# Designing a minibinder for a DUF1828 domain-containing protein

A tryptophan on one of the target's helices is the landmark of this site, which spreads across neighboring loops and strands. The target is a DUF1828 domain-containing protein from Limosilactobacillus sp., and the binder has 72 residues.

Target sequence: MDAFTVDKELDQLNKRWAKWGSEQTEFKRVDGHTIQVLTPFTDAFDDGILFEIVSDDHGTYSVTDKGYTIWNLETNGINVSRQESNRYQLLNSIVRAHQCSITDTKEIKRDDLKLADLPQAITDFIQVLINVSGIAFLNSGDPQSDPR

Starting binder sequence: MMGELDRKILEEMKGERDRFHRAEAGRVLRYAERLRARGFSEEEIRRRVKGRIRFLEKYIDEEVIERLMRLV

Structure prediction before any mutation:
Amino acid sequence: MDAFTVDKELDQLNKRWAKWGSEQTEFKRVDGHTIQVLTPFTDAFDDGILFEIVSDDHGTYSVTDKGYTIWNLETNGINVSRQESNRYQLLNSIVRAHQCSITDTKEIKRDDLKLADLPQAITDFIQVLINVSGIAFLNSGDPQSDPR
Amino acid sequence: MMGELDRKILEEMKGERDRFHRAEAGRVLRYAERLRARGFSEEEIRRRVKGRIRFLEKYIDEEVIERLMRLV
């Protein structure tokens, strides 16, 4: 017997998924131009993923981790700042693949978003933060070592 | 594996209804757990956790910072 042979079960799955998603994701206004986002996802350190949406005062928005992801890697012994390293190259490949950038203060961000873009941009950004944190597994033997 | 600092953080956040505050405290708790798993002493863990909390001022709510700083 096929578990998905009736439309009622498909409709219930759709409703349950939507309800779960909206309940597990929370938006909190911090001030007049900043919203915090809490997601149901965790990164490679099993930390809950949260970040900010910021108004750019030009009618556009950005998403930013405020530098947490790179800072957390480095304070856990995972160096991603040496330009010749495989980790640095991977970091920049991940960030660039999702149209994000890294600032001088090691903030990962994506700028120039319209309000209508934010649901997809949030989804893409979660993927960036998971993948960047996942660099911690590039050399499973010694997180304090700088891999080649 | 749970040390005294870990228990203090969990007790402080017991019943906390703000999910952002719990997530932020969780980041600190998991850092302490990783240090302990790596063999650091409780004195060294407390010192490193204190330093991390001071650095988190730009990343997490000031209320959470103040509550955690009282524990270390």
């Amino acid at each position: 017997m096929d578990a998905f042979t009736v439309d009622k079960e498909l409709d219930q799955l759709n409703k349950r998924w939507a309800k779960w998603g909206s309940e597990q994701t929370e938006f909190k206004r911090v001030d007049g131009h900043t919203i915090q986002v809490l997601t149901p996802f965790t990164d490679a350190f099993d930390d809950g993923i949260l970040f900010e949406i910021v108004s750019d005062d030009h009618g556009t928005y950005s998403v930013t981790d405020k530098g947490y992801t790179i800072w957390n890697l480095e304070t856990n012994g995972i160096n991603v700042s040496r330009q010749e390293s495989n980790r640095y190259q991977l970091l920049n490949s991940i960030v660039r693949a999702h149209q994000c950038s890294i600032t001088d203060t090691k903030e990962i961000k994506r700028d120039d978003l319209k309000l209508a873009d934010l649901p997809q941009a949030i989804t893409d950004f979660i993927q960036v933060l998971i993948n960047v944190s996942g660099i911690a597994f590039l050399n499973s033997g010694d997180p304090q070592s700088d891999p080649r | 594996m749970m040390g005294e600092l870990d228990r203090k953080i969990l007790e402080e956040m017991k019943g906390e209804r703000d999910r952002f505050h719990r997530a932020e405290a969780g980041r600190v708790l998991r850092y302490a757990e990783r240090l302990r798993a790596r063999g650091f002493s409780e004195e060294e863990i407390r010192r490193r956790v204190k330093g991390r909390i001071r650095f988190l001022e730009k990343y997490i709510d000031e209320e959470v910072i103040e509550r955690l700083m009282r524990l270390v």

All structures here are predictions, and every binding outcome is computed from them, not measured.

At the start, the binder's helix 2 lies against target strand residues such as E26, Q36 and L38 and reaches the acidic loop at D46 and D47. Its helix 3 meets target Y68 and that tryptophan, W71. Each mutant is made from the best design so far and compared with it.

## Mutant 1: E24→L

What happens when a glutamate in binder helix 2 becomes leucine?

Result: E24→L is predicted to boost binding greatly. The glutamate only grazes target Q36, whereas leucine packs against target L50. Binder Y59 also gains contact with that leucine, while binder R27 stops packing on it. A hydrocarbon side chain probably suits this nonpolar spot better than a charged one. L24 is carried forward.

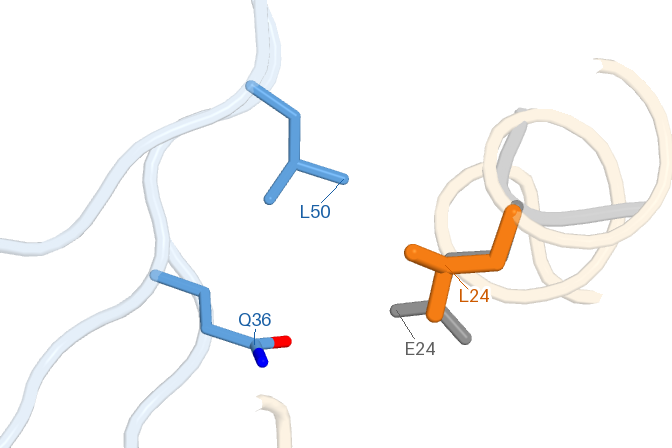
E24→L beside target Q36 and L50, with the old side chain in gray, the new one in orange and target residues in blue. Only one of the repeated predictions is pictured each time, with dashes for its possible hydrogen bonds; some don't hold up in repeat predictions, and the text doesn't count them.

## Mutant 2: R27→N

How does asparagine fare in place of this helix 2 arginine?

Result: The calculation disfavors R27→N. Arginine packs on target D47 and Y68 and hydrogen-bonds to the backbone of target L50. Asparagine keeps the D47 contact and bonds to the target's G48 backbone instead, apparently too short to span the same gap. New salt bridges from binder R34 and R52 to target D47 do not make up the difference. R27 stays.

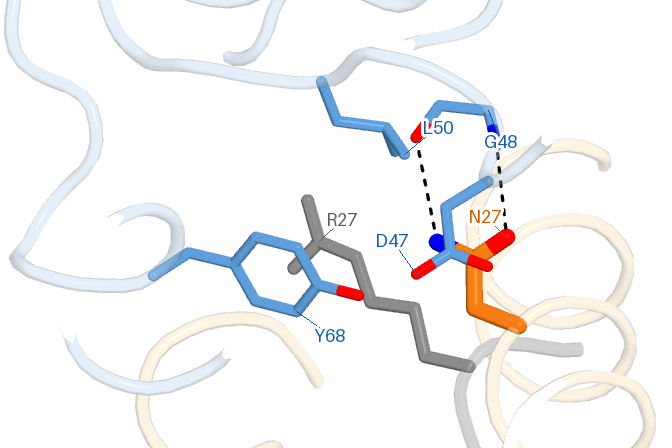
R27→N with target D47, G48, L50 and Y68.

## Mutant 3: F20→H

What follows from swapping one ring for another in helix 2?

Result: F20→H is favored by the calculation. Phenylalanine packs across target E26, F27, K28, Q36, V37, L38 and L50. Histidine keeps this packing, except on F27, and adds hydrogen bonds to Q36 and to the side chain and backbone of E26. Its ring nitrogens likely suit this partly polar surface, even though binder R19 loses its salt bridge to target E26. H20 joins the best design so far.

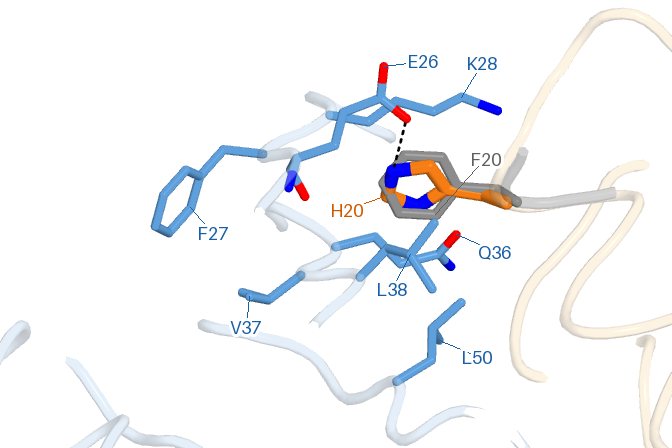
F20→H among target E26, K28, Q36, V37, L38 and L50.

## Mutant 4: Y31→M

What does methionine do at this helix 2 position?

Result: Y31→M is predicted to diminish binding sharply. Tyrosine rests on target T75 and N76 and hydrogen-bonds to the T75 backbone. Methionine has neither ring nor hydroxyl, which may explain the loss, but the mutant cannot be placed reliably on the target, so its contacts are unknown. Y31 is retained.

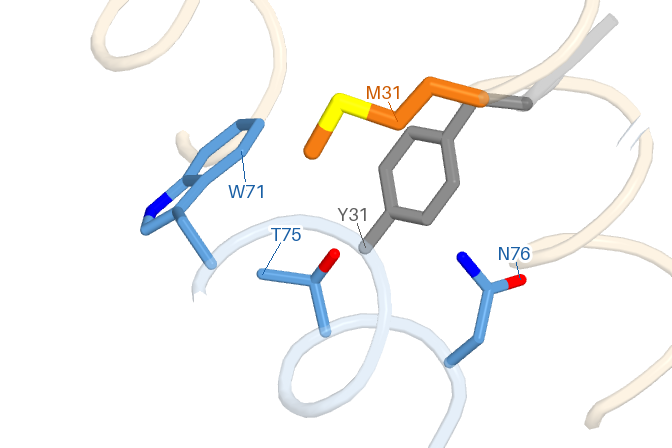
Y31→M near target W71, T75 and N76.

## Mutant 5: R19→K

How do two positively charged side chains compare here in helix 2?

Result: The calculation strongly disfavors R19→K. Arginine hydrogen-bonds to the backbone of target E23 and Q24 and packs on target E26 and L38. Lysine merely brushes this region. Charge alone seems insufficient: arginine's broad guanidinium group can bridge neighboring carbonyls more readily than a lysine amine. R19 remains.

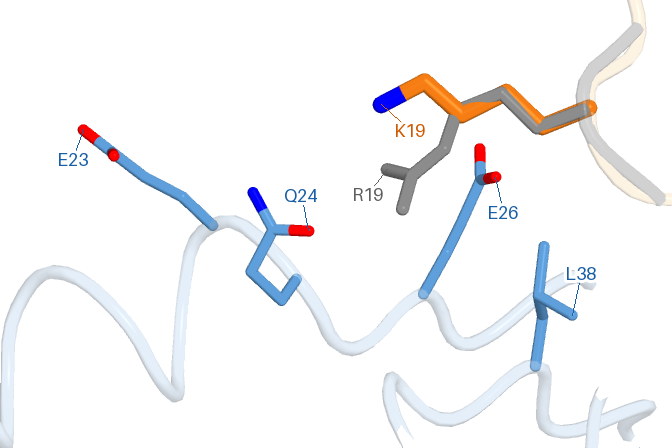
R19→K with target E23, Q24, E26 and L38.

## Mutant 6: R27→A

What is the effect of alanine at binder position 27?

Result: Predicted binding falls steeply with R27→A. Alanine still touches target D47 but loses the packing on target Y68 and the bond to the target's L50 backbone. Binder Y31 also loses its bond to the target's T75 backbone. Unlike asparagine, alanine offers no replacement hydrogen bond, perhaps explaining the larger drop. The substitution is discarded.

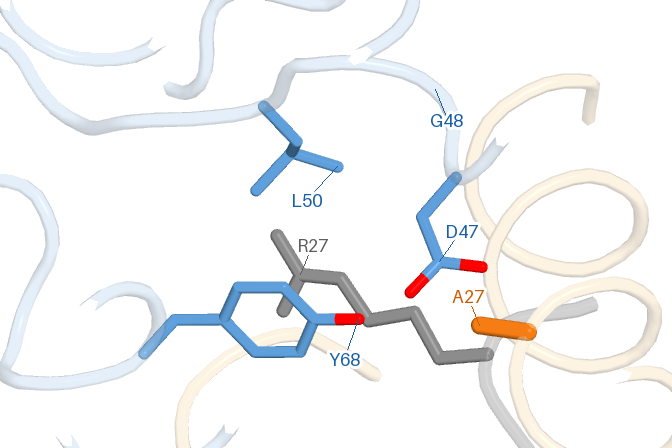
R27→A with target D47, G48, L50 and Y68.

## Mutant 7: Y59→F

What happens when this helix 3 tyrosine sheds its hydroxyl?

Result: Y59→F is predicted to boost binding. Tyrosine packs on target L50 and K66 and hydrogen-bonds to the backbone of target D65. Phenylalanine gives up that bond but extends its packing to target E52 and Y68. In both, the binder's backbone bonds to target Q36. The ring may settle more snugly without a hydroxyl to accommodate. F59 is carried forward.

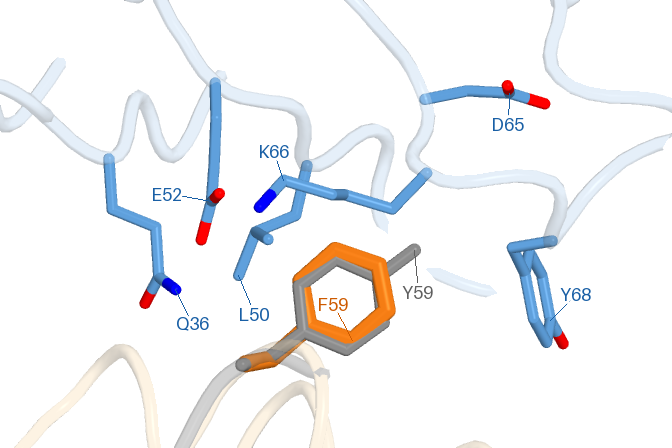
Y59→F among target Q36, L50, E52, D65, K66 and Y68.

## Mutant 8: F59→L

How does leucine compare with phenylalanine at the same position?

Result: F59→L is heavily disfavored by the calculation. Leucine retains contact with target Q36, E52 and K66 but no longer reaches target L50 or Y68. Binder K58 also comes away from target K66. A broad, flat ring appears to fill this space in a way that a smaller branched chain cannot. F59 stays.

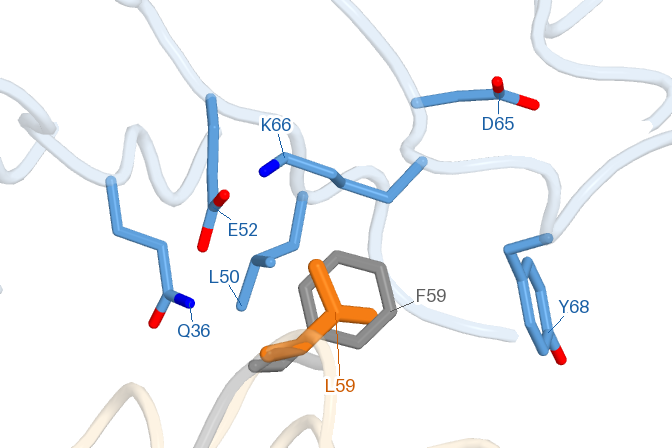
F59→L among target Q36, L50, E52, K66 and Y68.

## Mutant 9: R27→N

How does asparagine fare now that the binder carries H20 and F59?

Result: R27→N is again predicted to diminish binding. Asparagine touches target D47 and bonds to the target's G48 backbone, this time also bonding to target Y68. Arginine's bond to the target's L50 backbone is still missing, and binder R19 loses its hold on target Q24 and L38. Arginine is kept.

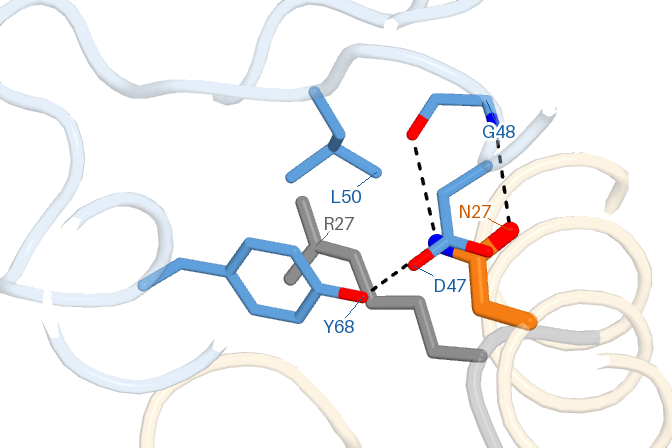
R27→N with target D47, G48, L50 and Y68.

## Mutant 10: L24→A

What does a smaller nonpolar residue do at binder position 24?

Result: A large loss of predicted binding follows L24→A. Leucine packs on target L50, which alanine scarcely reaches. Binder R27 moves onto that residue without rescuing the design. Together with the original glutamate, this suggests that the position needs both nonpolar character and bulk. L24 is retained.

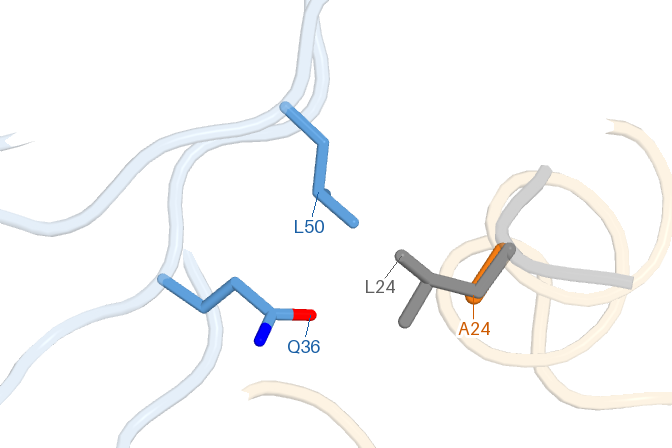
L24→A beside target Q36 and L50.

## Mutant 11: H21→N

What comes of trading this helix 2 histidine for asparagine?

Result: H21→N leaves predicted binding about the same. Histidine hydrogen-bonds to target K28, while asparagine makes only glancing contact. Binder D61 gains a salt bridge to that lysine, which may compensate. With no clear gain, H21 stays.

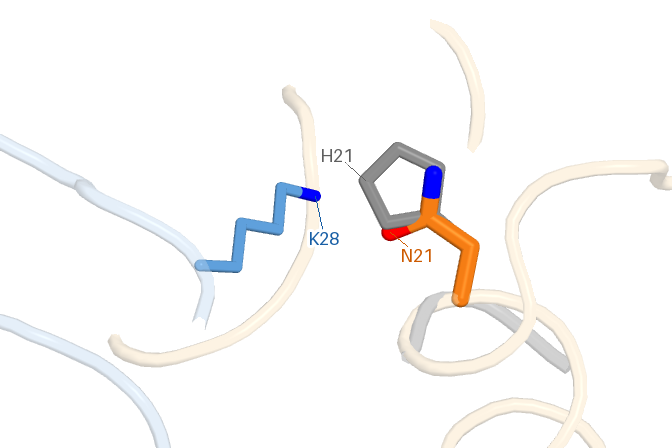
H21→N beside target K28.

## Mutant 12: R38→E

How does a charge reversal in helix 2 play out?

Result: The calculation disfavors R38→E. Arginine only skims target T75 and N76, and glutamate makes no lasting contact with the target. Such faint contacts do not explain the drop, though added negative charge could be unwelcome near a fairly acidic site. R38 remains.

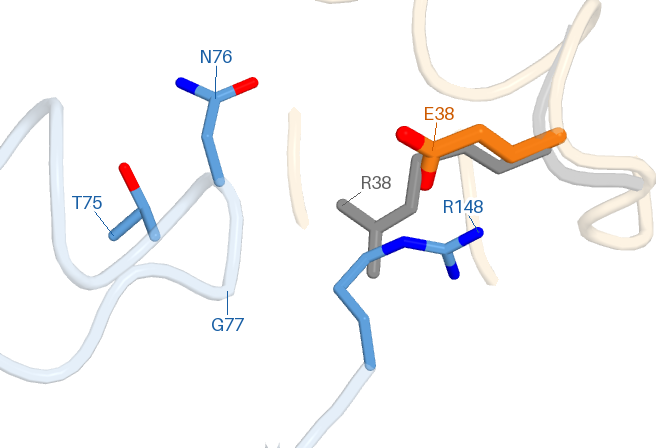
R38→E near target T75, N76, G77 and R148.

## Mutant 13: R27→Q

What does the longer amide, glutamine, do at binder position 27?

Result: R27→Q is predicted to diminish binding. Glutamine preserves the packing on target D47 and Y68 and adds a hydrogen bond to Y68. Like asparagine and alanine, however, it misses the target's L50 backbone and lacks a positive charge beside the acidic loop. Either shortfall could contribute, and R27 is kept.

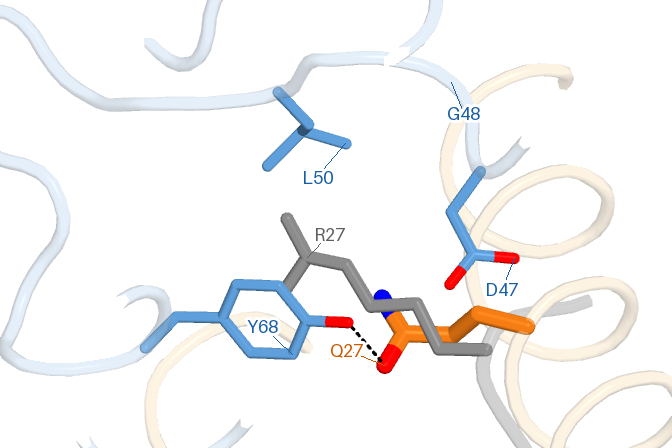
R27→Q with target D47, G48, L50 and Y68.

## Mutant 14: H20→F

What happens when binder position 20 returns to phenylalanine?

Result: H20→F is disfavored by the calculation. The ring regains contact with target F27 but forfeits the hydrogen bonds to target E26 and Q36, and binder F59 loses contact with target E52. This mirrors the earlier swap and supports the inference that a polar ring fits best here. H20 stays.

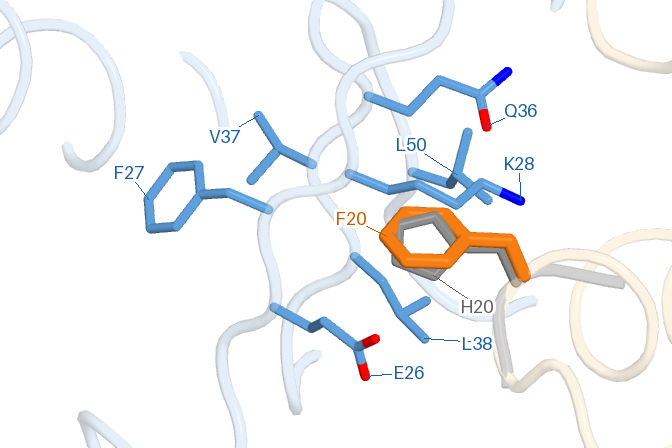
H20→F among target E26, F27, K28, Q36, V37 and L38.

## Mutant 15: R52→V

How does valine fare in place of this helix 3 arginine?

Result: Predicted binding drops sharply with R52→V. Arginine packs on target W71 and hydrogen-bonds to target Y68, N72 and T75. Valine keeps only the tryptophan contact. Binder R27 and Y31 also lose their bonds to the target's backbone, so the arginine may help position its neighbors. R52 is retained.

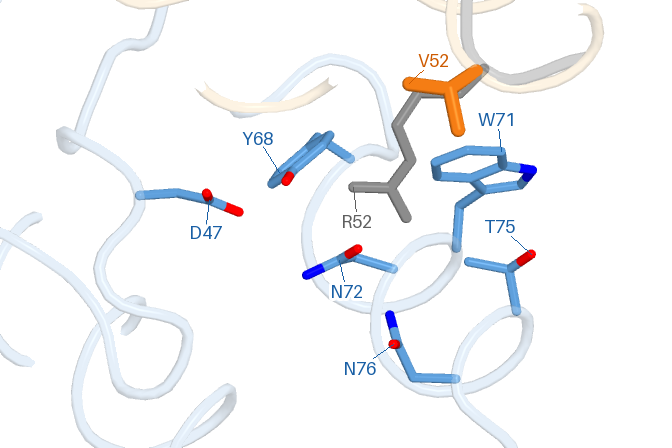
R52→V with target Y68, W71, N72 and T75.

## Mutant 16: F59→K

What is the effect of lysine at binder position 59?

Result: The calculation strongly disfavors F59→K. Phenylalanine nestles among target L50, E52, K66 and Y68, but the lysine mutant yields no trustworthy bound arrangement to compare. Losing the ring and placing a positive charge near target K66 are plausible causes. F59 stays.

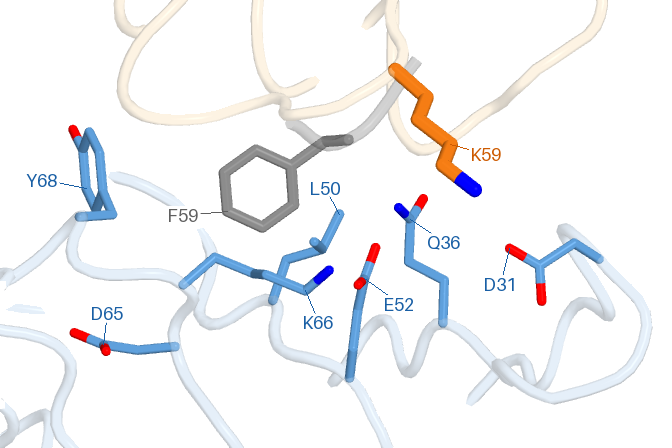
F59→K laid onto the earlier design's pose, with target Q36, L50, E52, K66 and Y68.

## The final design: F20→H + E24→L + Y59→F

The best design overall is mutant 7. Its interface is modelled with confidence, and it is predicted to bind far better than the starting design.

Final binder sequence: MMGELDRKILEEMKGERDRHHRALAGRVLRYAERLRARGFSEEEIRRRVKGRIRFLEKFIDEEVIERLMRLV

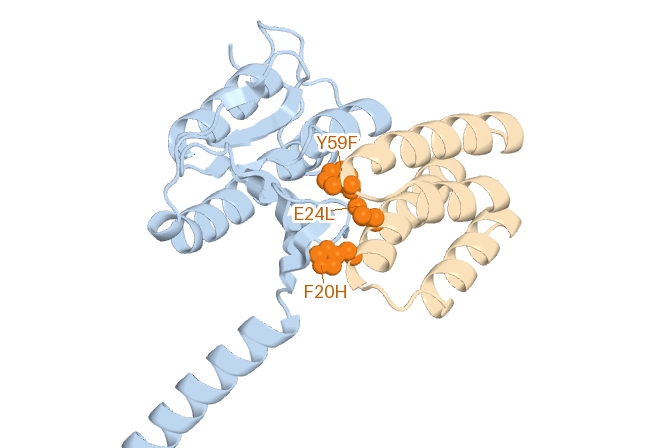
The final complex, with the target in pale blue, the binder in pale orange and the side chains of F20→H + E24→L + Y59→F as orange spheres.

## What this target wants from a binder

Around target L50, the predictions favor substantial nonpolar side chains: leucine at binder position 24 and an aromatic ring at 59, with phenylalanine ahead of tyrosine. At binder position 20 they favor histidine, which both packs and hydrogen-bonds against target E26 and Q36.

They also favor arginine at binder positions 19, 27 and 52, reaching respectively the target's E23–Q24 backbone, its L50 backbone and the polar groups around its W71. Binder position 31 does better with tyrosine than methionine, while 21 accepts histidine or asparagine. Binder D18, R30, R34, F55 and K58 make contacts too, but their importance is untested.

The predictions argue against shortening the arginines at binder positions 19, 27 and 52, even to lysine at 19. They likewise discourage alanine or glutamate at 24, leucine or lysine at 59, and glutamate at 38.